Designing a minibinder for a ribosomal-protein-serine acetyltransferase

The target is a ribosomal-protein-serine acetyltransferase from Bacillota.

Target sequence: MLKGTNIRIRPLEKEDLDCFYLWLQDQTHLGEFMDMQMVYKEQFFELFNKSIGNPSRFYAIIEDKEGKPLGEINFIRVLGSSTTLEIGLLIAEKSARGKGIGTESLRLFVNYLFKTQNIMRIQYKTRVDNIGMKKIGEKIGFQQEAILKKYEFVQGDYRDFYLMAITRDNWKLDE

Starting binder sequence: SKIIDIVFAELEDLLRRYGGTKAGEKVERVLEQLRSMKASGSLTAQKAAEIYLDLIDEIEASQ

Modelled complex:
């Protein structure tokens, strides 16, 4: 378990799948920049249970200090670059947004990954209009490396994304 | 979509595991199919999950 000032980060367990499913089925929990897409619950559970055992990825729950789930953070090992991880972050609890929880969570997770994985690079992608996620990354030391033009179909259109990255050389533990 | 992201990540792992085999060739074809559907805007989370789970059933049945 990673312990911060306001939050804790722990491995996702099978008992969390109901909560995780509900987050992905409700635009309120997904926020402004991600698609809500319906899926049958049985398909989601089967898909995710097969995914949990995969060593190339890891899913974690972000909790408040009382154990209430606030969101999830994860990594996926990038195909073709075994020293690169890509992070996904969702603050699903609307009341937890805008309170520095995303920044604290990302900082804790990045520090953990650089301390425990033989990796050189951590990256994430975000829509160019997701100003909050770009600022969160910049506070930790992520830098924009590219604009991925018309990268993904999201909410009815092809969206431009930032490629944000931090390398081990630019990583500072006491941030 | 996180569900679509999970499906692509799983397919890439299958390709690492089965690369160079008959099963790996099926994985490559499915990856190509899903990439084409994503590029055209026709890929949904439900369809991605369905195609992936059907592929896994096929691979497991051939073991």
């Amino acid at each position: 378990m990673l312990k911060g000032t306001n939050i804790r980060i722990r491995p996702l367990e099978k008992e969390d799948l109901d909560c995780f499913y509900l987050w992905l089925q409700d635009q309120t929990h997904l926020g402004e920049f991600m698609d809500m897409q319906m899926v049958y619950k049985e398909q989601f559970f089967e898909l995710f249970n097969k995914s949990i055992g995969n060593p190339s990825r890891f899913y974690a729950i972000i909790e408040d200090k009382e154990g209430k789930p606030l969101g999830e953070i994860n990594f996926i090992r990038v195909l073709g670059s075994s020293t690169t991880l890509e992070i996904g972050l969702l603050i699903a609890e609307k009341s937890a947004r805008g309170k520095g929880i995303g920044t604290e969570s990302l900082r804790l997770f990045v520090n953990y990954l650089f301390k425990t994985q033989n990796i050189m690079r951590i990256q994430y992608k975000t829509r160019v209009d997701n100003i909050g996620m770009k600022k969160i990354g910049e506070k930790i030391g992520f830098q924009q490396e590219a604009i991925l033009k018309k990268y993904e179909f999201v909410q009815g259109d092809y969206r431009d994304f930032y490629l944000m990255a931090i390398t081990r050389d630019n990583w500072k533990l006491d941030e | 979509s996180k569900i679509i992201d999970i499906v692509f990540a799983e397919l890439e792992d299958l390709l690492r595991r089965y690369g160079g085999t008959k099963a790996g060739e099926k994985v490559e074809r499915v990856l190509e199919q899903l990439r084409s559907m994503k590029a055209s805007g026709s890929l949904t989370a439900q369809k991605a999950a369905e195609i992936y789970l059907d592929l896994i059933d096929e691979i497991e049945a051939s073991q």

Every structure and every effect on binding described here is computed rather than measured.

True or false: with E12K in helix 1 and L53A in helix 3, the binder no longer binds as well as the starting design, which is the first baseline.

Prediction: True, it is expected to bind less well. Neither design settles into a reliable position on the target, so contacts cannot explain the loss.

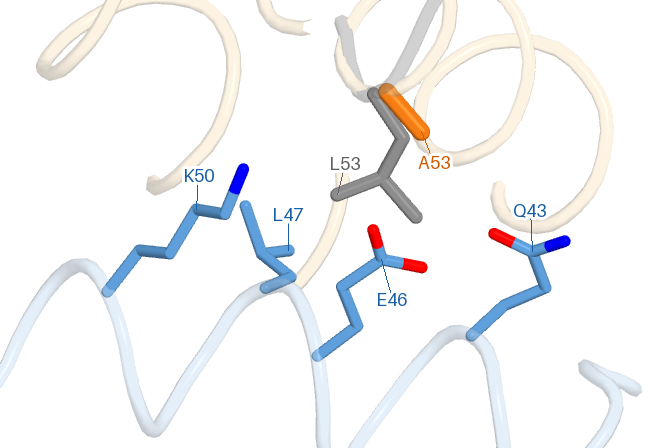
L53A near target Gln43, Glu46, Leu47 and Lys50, with the old side chain gray, the new one orange and target residues blue. Only one of the repeated predictions is pictured each time, with dashes for its possible hydrogen bonds; the description keeps to bonds found in a majority of the models.

What is the call on I6L, A39W and A49H, one in each helix: keep, cut, or indifferent?

Prediction: Cut; modelled binding worsens. The binder's placement remains uncertain, and no single substitution can be blamed.

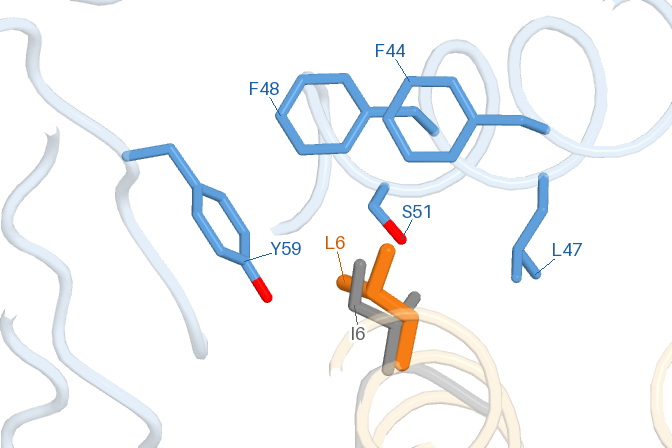
I6L with target Phe44, Leu47, Phe48 and Tyr59.

Is binding increased, decreased, or unchanged by R16D in helix 1?

Prediction: Essentially unchanged in the model. Reversing this charge still leaves the interface undefined, and the starting design remains the baseline.

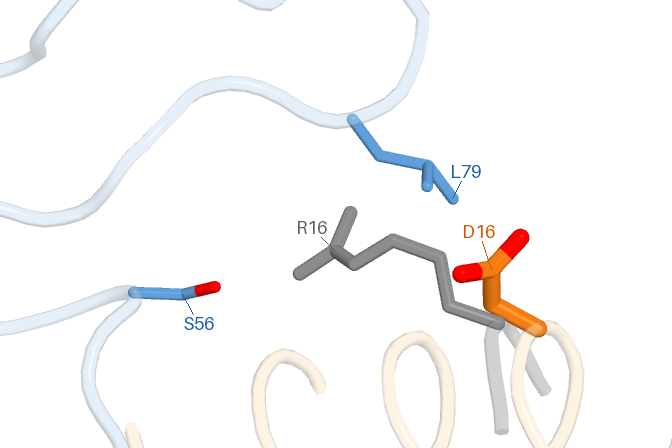
R16D with target Ser56 and Leu79.

With L53E in helix 3, does the binder become less sticky toward the target?

Prediction: Yes, it is computed to be less sticky. A hydrophobic side chain becomes an acid, but there is no dependable complex to show why that hurts.

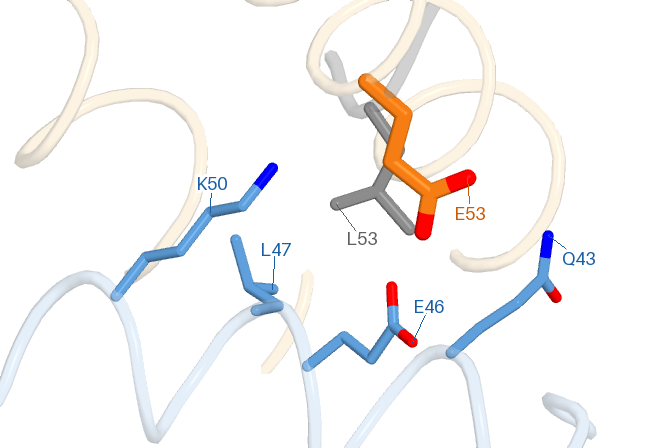
L53E with target Gln43, Glu46, Leu47 and Lys50.

True or false: with K2I in helix 1 and A49L in helix 3, the binder falls short of the baseline.

Prediction: False; it is expected to bind better, and it now takes up a well-defined position. Binder Ile2 rests against target Leu24 and Met34, while binder Leu49 meets target Val39, Gln43 and Leu47. Both supply hydrophobic bulk to largely nonpolar patches, which plausibly explains the gain, though their shares are unknown. This mutant becomes the baseline.

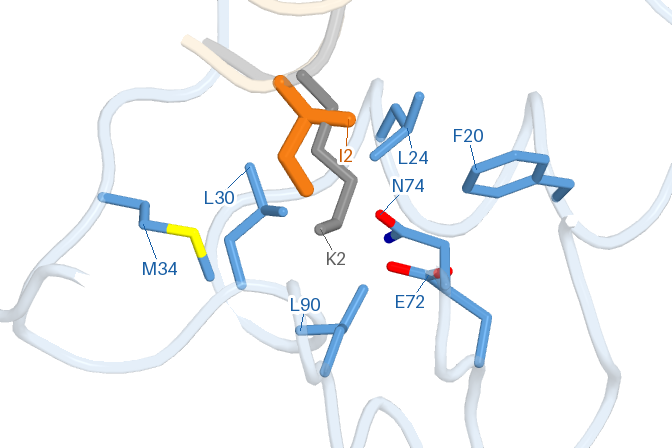
K2I with target Phe20, Leu24, Leu30 and Met34.

Keep, cut, or indifferent: I2L with E10P, both in helix 1?

Prediction: Cut; predicted binding worsens. Binder Leu2 retains target Leu24 but loses Met34. Binder Pro10 still touches target Arg57, but glutamate's salt bridge to it and contact with target Ser51 are gone. Binder Ile3 also leaves target Phe44, perhaps because proline distorts the helix.

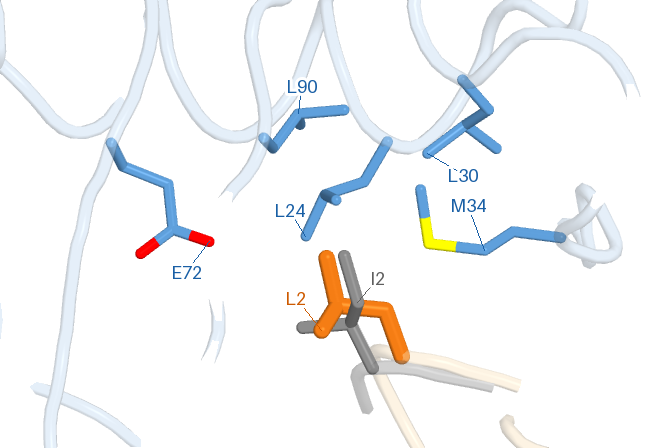
I2L with target Leu24, Leu30 and Met34.

How would you classify binding after E12D in helix 1: increased, decreased, or unchanged?

Prediction: About unchanged, as modelled. Either acid lies against target Leu79, so the extra length of glutamate seems unimportant. The baseline keeps Glu12.

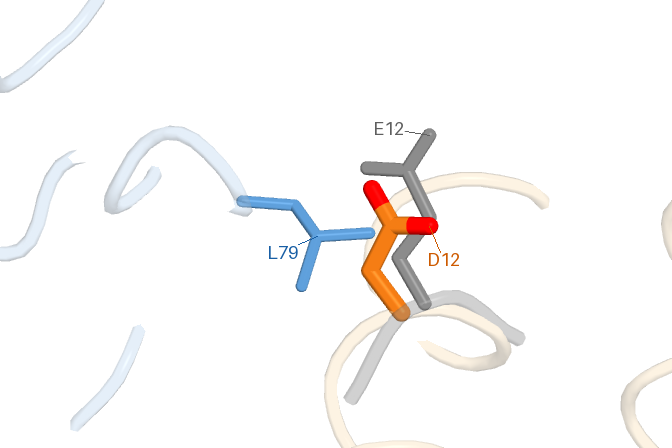
E12D with target Leu79.

Does D5R in helix 1 make the binder less sticky?

Prediction: No, it is predicted to be stickier. Binder Asp5 sits close to target Glu152, another negative charge. Arginine instead forms a salt bridge with target Glu86, hydrogen bonds to that residue's backbone and to target Asn74, and leans on target Ile76. Binder Glu10 also gains a hydrogen bond to target Ser51. Trading repulsion for attraction is the likely benefit, and D5R joins the baseline.

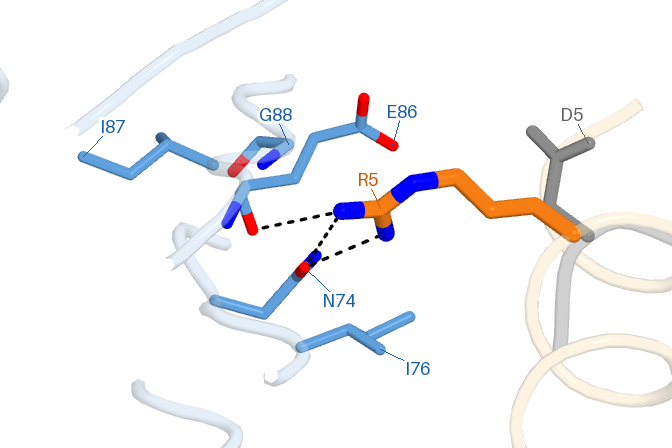
D5R with target Asn74, Ile76 and Glu86.

True or false: with L49R in helix 3, the binder no longer binds as well as the baseline.

Prediction: True, computed binding is far worse. Binder Leu49 nestles among target Val39, Gln43 and Leu47, whereas the mutant cannot be placed reliably at all. This mostly nonpolar patch probably cannot accommodate a long, charged side chain.

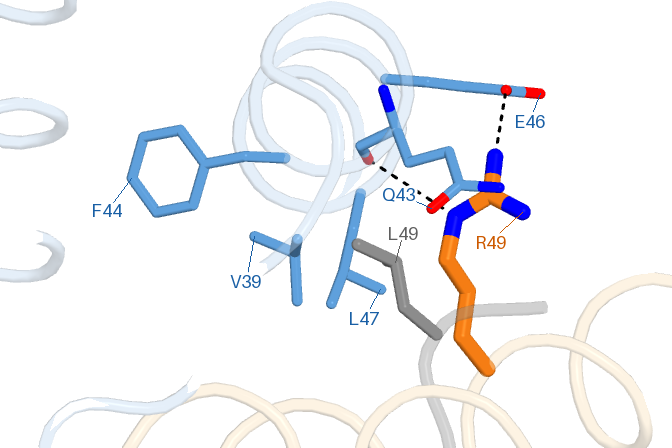
L49R with target Val39, Gln43 and Leu47.

What is the call on D57R in helix 3: keep, cut, or indifferent?

Prediction: Keep; modelled binding improves. Binder Asp57 lies near the similarly acidic target Glu46. The arginine makes no consistent target contact in this mutant, so relief of repulsion is the likeliest explanation. D57R enters the baseline.

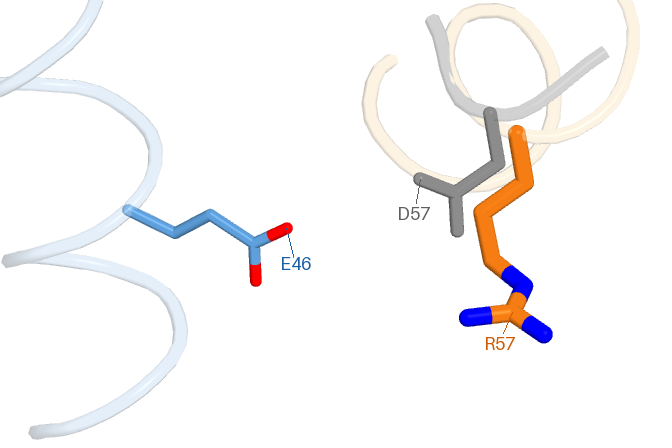
D57R with target Glu46.

Is binding increased, decreased, or unchanged by I3V, S40A and A45S, in helices 1, 2 and 3 respectively?

Prediction: Roughly unchanged in the model, so the baseline stands. Binder Val3 keeps target Phe44 but no longer reaches Leu24 or Val39. Binder Ala40 preserves a backbone hydrogen bond to target Tyr158, while binder Ser45 touches target Gln37 without alanine's backbone bond. Backbone bonds from binder Ser1 to target Glu152 and binder Ala9 to target Arg57 also disappear. The contacts do not explain why these losses cost so little.

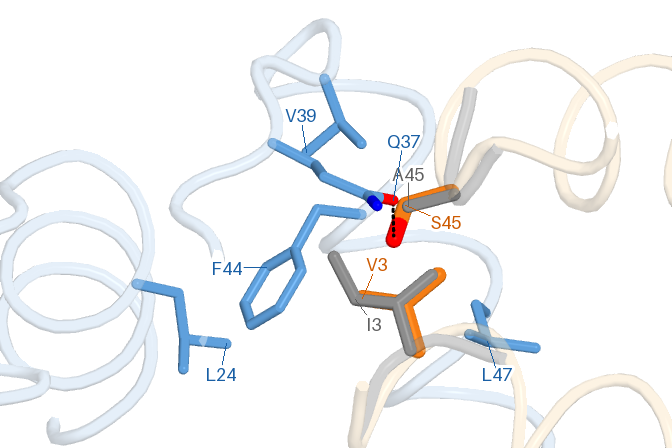
I3V and A45S with target Leu24, Gln37, Val39 and Phe44.

With I6L and R16I in helix 1 and A23D in helix 2, does the binder become less sticky?

Prediction: No, it is expected to be stickier. Binder Leu6 keeps target Leu47, Phe48 and Tyr59 and adds Ser51. Binder position 16 touches target Leu79 as before, and position 23 still has no regular partner. Binder Ile2 trades target Leu24 for Met34, and both its backbone and binder Ser1 gain hydrogen bonds to target Gln37. Helix 1 may be better seated, although no substitution can be credited alone. All three are carried forward.

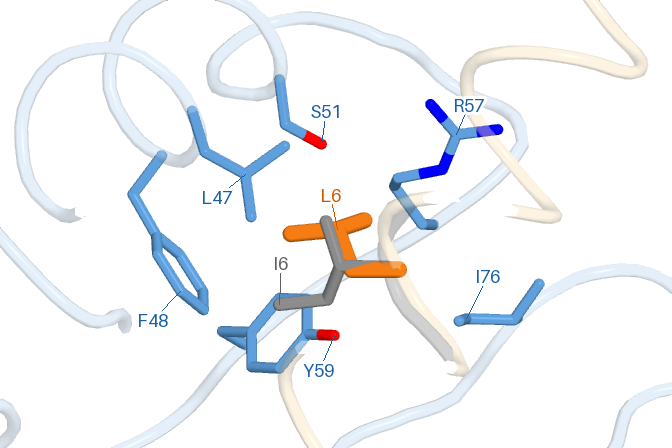
I6L with target Leu47, Phe48, Ser51 and Tyr59.

True or false: I3W in helix 1 with A39I in helix 2 weakens binding relative to the baseline.

Prediction: True, and the predicted loss is large. Binder Trp3 still meets target Leu24, Val39 and Phe44 and hydrogen bonds to the backbone of target Gln37. Binder Ile39 keeps the backbone bond to target Tyr158. However, binder Ser1 and Ile2 lose their bonds to target Gln37 as binder Ala45 regains its own, and Ile2 slips from target Met34 back to Leu24. The bulky ring may displace the start of helix 1, but A39I could contribute too.

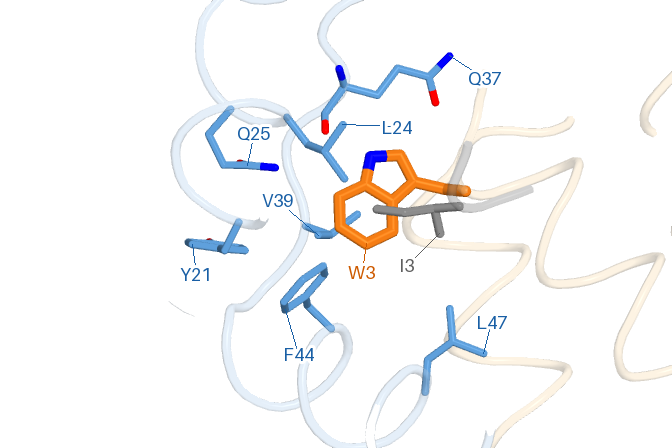
I3W with target Leu24, Gln37, Val39 and Phe44.

Keep, cut, or indifferent: L6I in helix 1 with A45G in helix 3?

Prediction: Cut; computed binding worsens. Binder Ile6 loses target Ser51, and binder Gly45 replaces alanine's packing against target Gln37 with a backbone hydrogen bond. Binder Ile2 moves from target Met34 to Leu24 and loses its bond to Gln37, while binder Ile3 leaves target Leu24. Looser packing is a plausible cause, from either substitution or both.

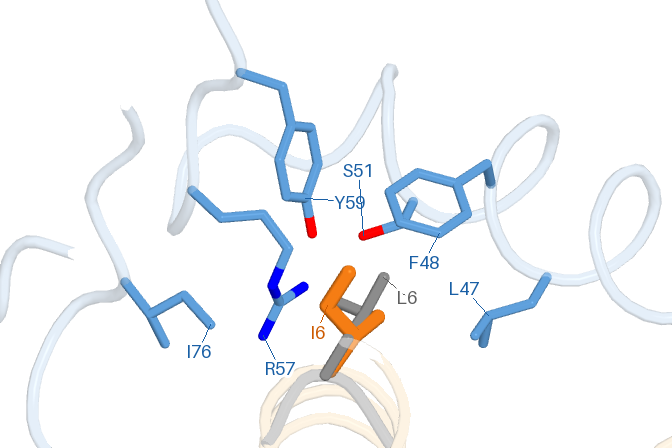
L6I with target Leu47, Phe48, Ser51 and Tyr59.

How would you classify binding with S1N at the N-terminus, I3V in helix 1 and E32D in helix 2: increased, decreased, or unchanged?

Prediction: Decreased, as modelled. Where binder Ser1 hydrogen bonds to target Gln37, asparagine only grazes target Asp35, Gln37 and Glu152. Binder Val3 retains just target Phe44, and the backbones of binder residues 2 and 3 release target Gln37. Binder position 32 has no lasting target contact either way. Since I3V is tolerated in an earlier combination, the loss may reflect S1N or the changed baseline.

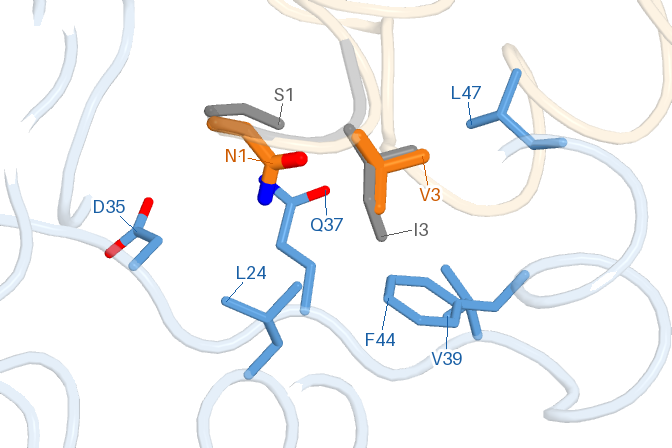
I3V and S1N with target Leu24, Asp35, Gln37 and Phe44.

Does E12D, now applied to helix 1 of the current baseline, make the binder less sticky?

Prediction: No, it is expected to be about equally sticky. Aspartate again preserves the contact with target Leu79, and binder Glu12 stays.

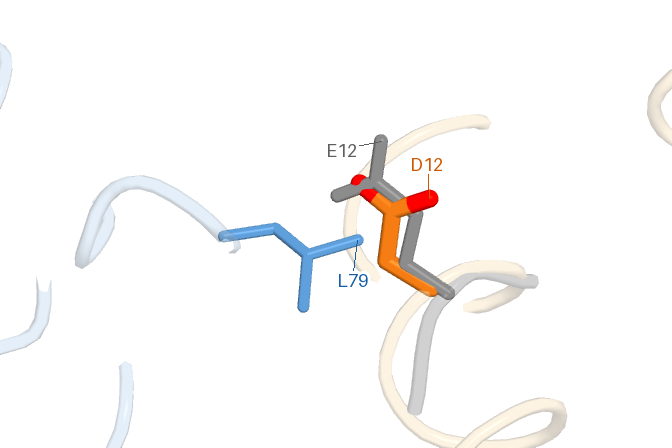
E12D beside target Leu79.

True or false: with A39M in helix 2 and A45V and E50Y in helix 3, the binder falls short of the baseline.

Prediction: True, it is predicted to bind less well. Binder Met39 only brushes target Tyr158, losing alanine's backbone hydrogen bond. Binder Val45 reaches target Val39 as well as Gln37, while binder Tyr50, like glutamate, merely skims target Gln43. Binder Ile2 loses target Phe20 and its backbone bond to Gln37. Together, the losses appear to outweigh the added packing.

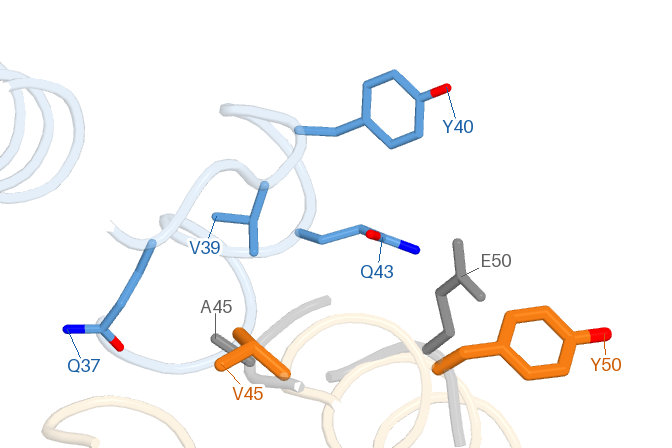
A45V and E50Y with target Gln37, Val39, Tyr40 and Gln43.

What is the call on L6W with D13W, both in helix 1: keep, cut, or indifferent?

Prediction: Keep; modelled binding improves. Binder Trp6 retains target Leu47, Phe48 and Tyr59, extends to Leu12, Phe44 and Arg57, and hydrogen bonds to Ser51. A large ring with a hydrogen-bond donor seems well suited to this aromatic-rich site. Binder Trp13 lies against target Asn54 and Pro55, giving up aspartate's hydrogen bond to Asn54 and salt bridge with target Arg57. Binder Glu10 now touches and hydrogen bonds to target Asn54, while binder Ala9 loses its backbone bond to target Arg57. The gain belongs to the pair of substitutions.

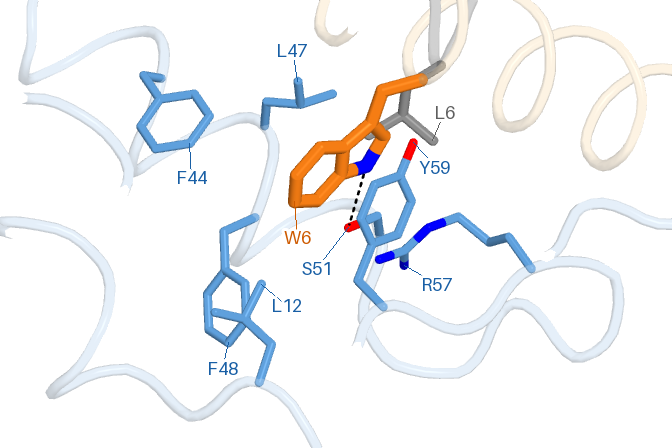
L6W with target Leu12, Phe44, Phe48, Ser51 and Tyr59.

This last mutant is the best design overall and is predicted to bind far better than the start, with a confidently modelled interface. It carries K2I, D5R, I6W, D13W, R16I, A23D, A49L and D57R.

Final binder sequence: SIIIRWVFAELEWLLIRYGGTKDGEKVERVLEQLRSMKASGSLTAQKALEIYLDLIREIEASQ

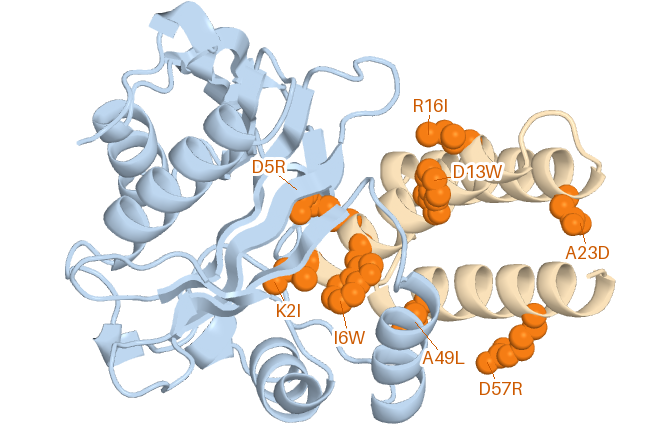
The whole final complex, with the target pale blue, the binder pale orange and side chains that differ from the start as orange spheres.

For this target, the predictions favor a hydrophobic face built from helices 1 and 3. Binder Ile2 covers target Phe20, Leu24 and Met34, binder Ile3 covers target Leu24, Val39 and Phe44, and binder Leu49 sits against target Val39, Gln43 and Leu47. Tryptophans at binder positions 6 and 13 are favored together, the first in the site around target Phe48 and Tyr59, the second over target Asn54 and Pro55.

Around that face, the predictions favor complementary charges. In the final model, binder Arg5 pairs with target Glu86, binder Glu10 with target Arg57, binder Arg57 with target Glu46, and binder Glu60 with target Lys50. They also favor keeping binder Ser1, Ala39 and Ala45 small, preserving the contacts around target Gln37 and Tyr158. Binder position 12 accepts either acid.

The predictions argue against acids at binder positions 5, 53 and 57, and strongly against arginine at 49. Proline at 10 and tryptophan at 3 also look best avoided, though each appears only alongside another substitution.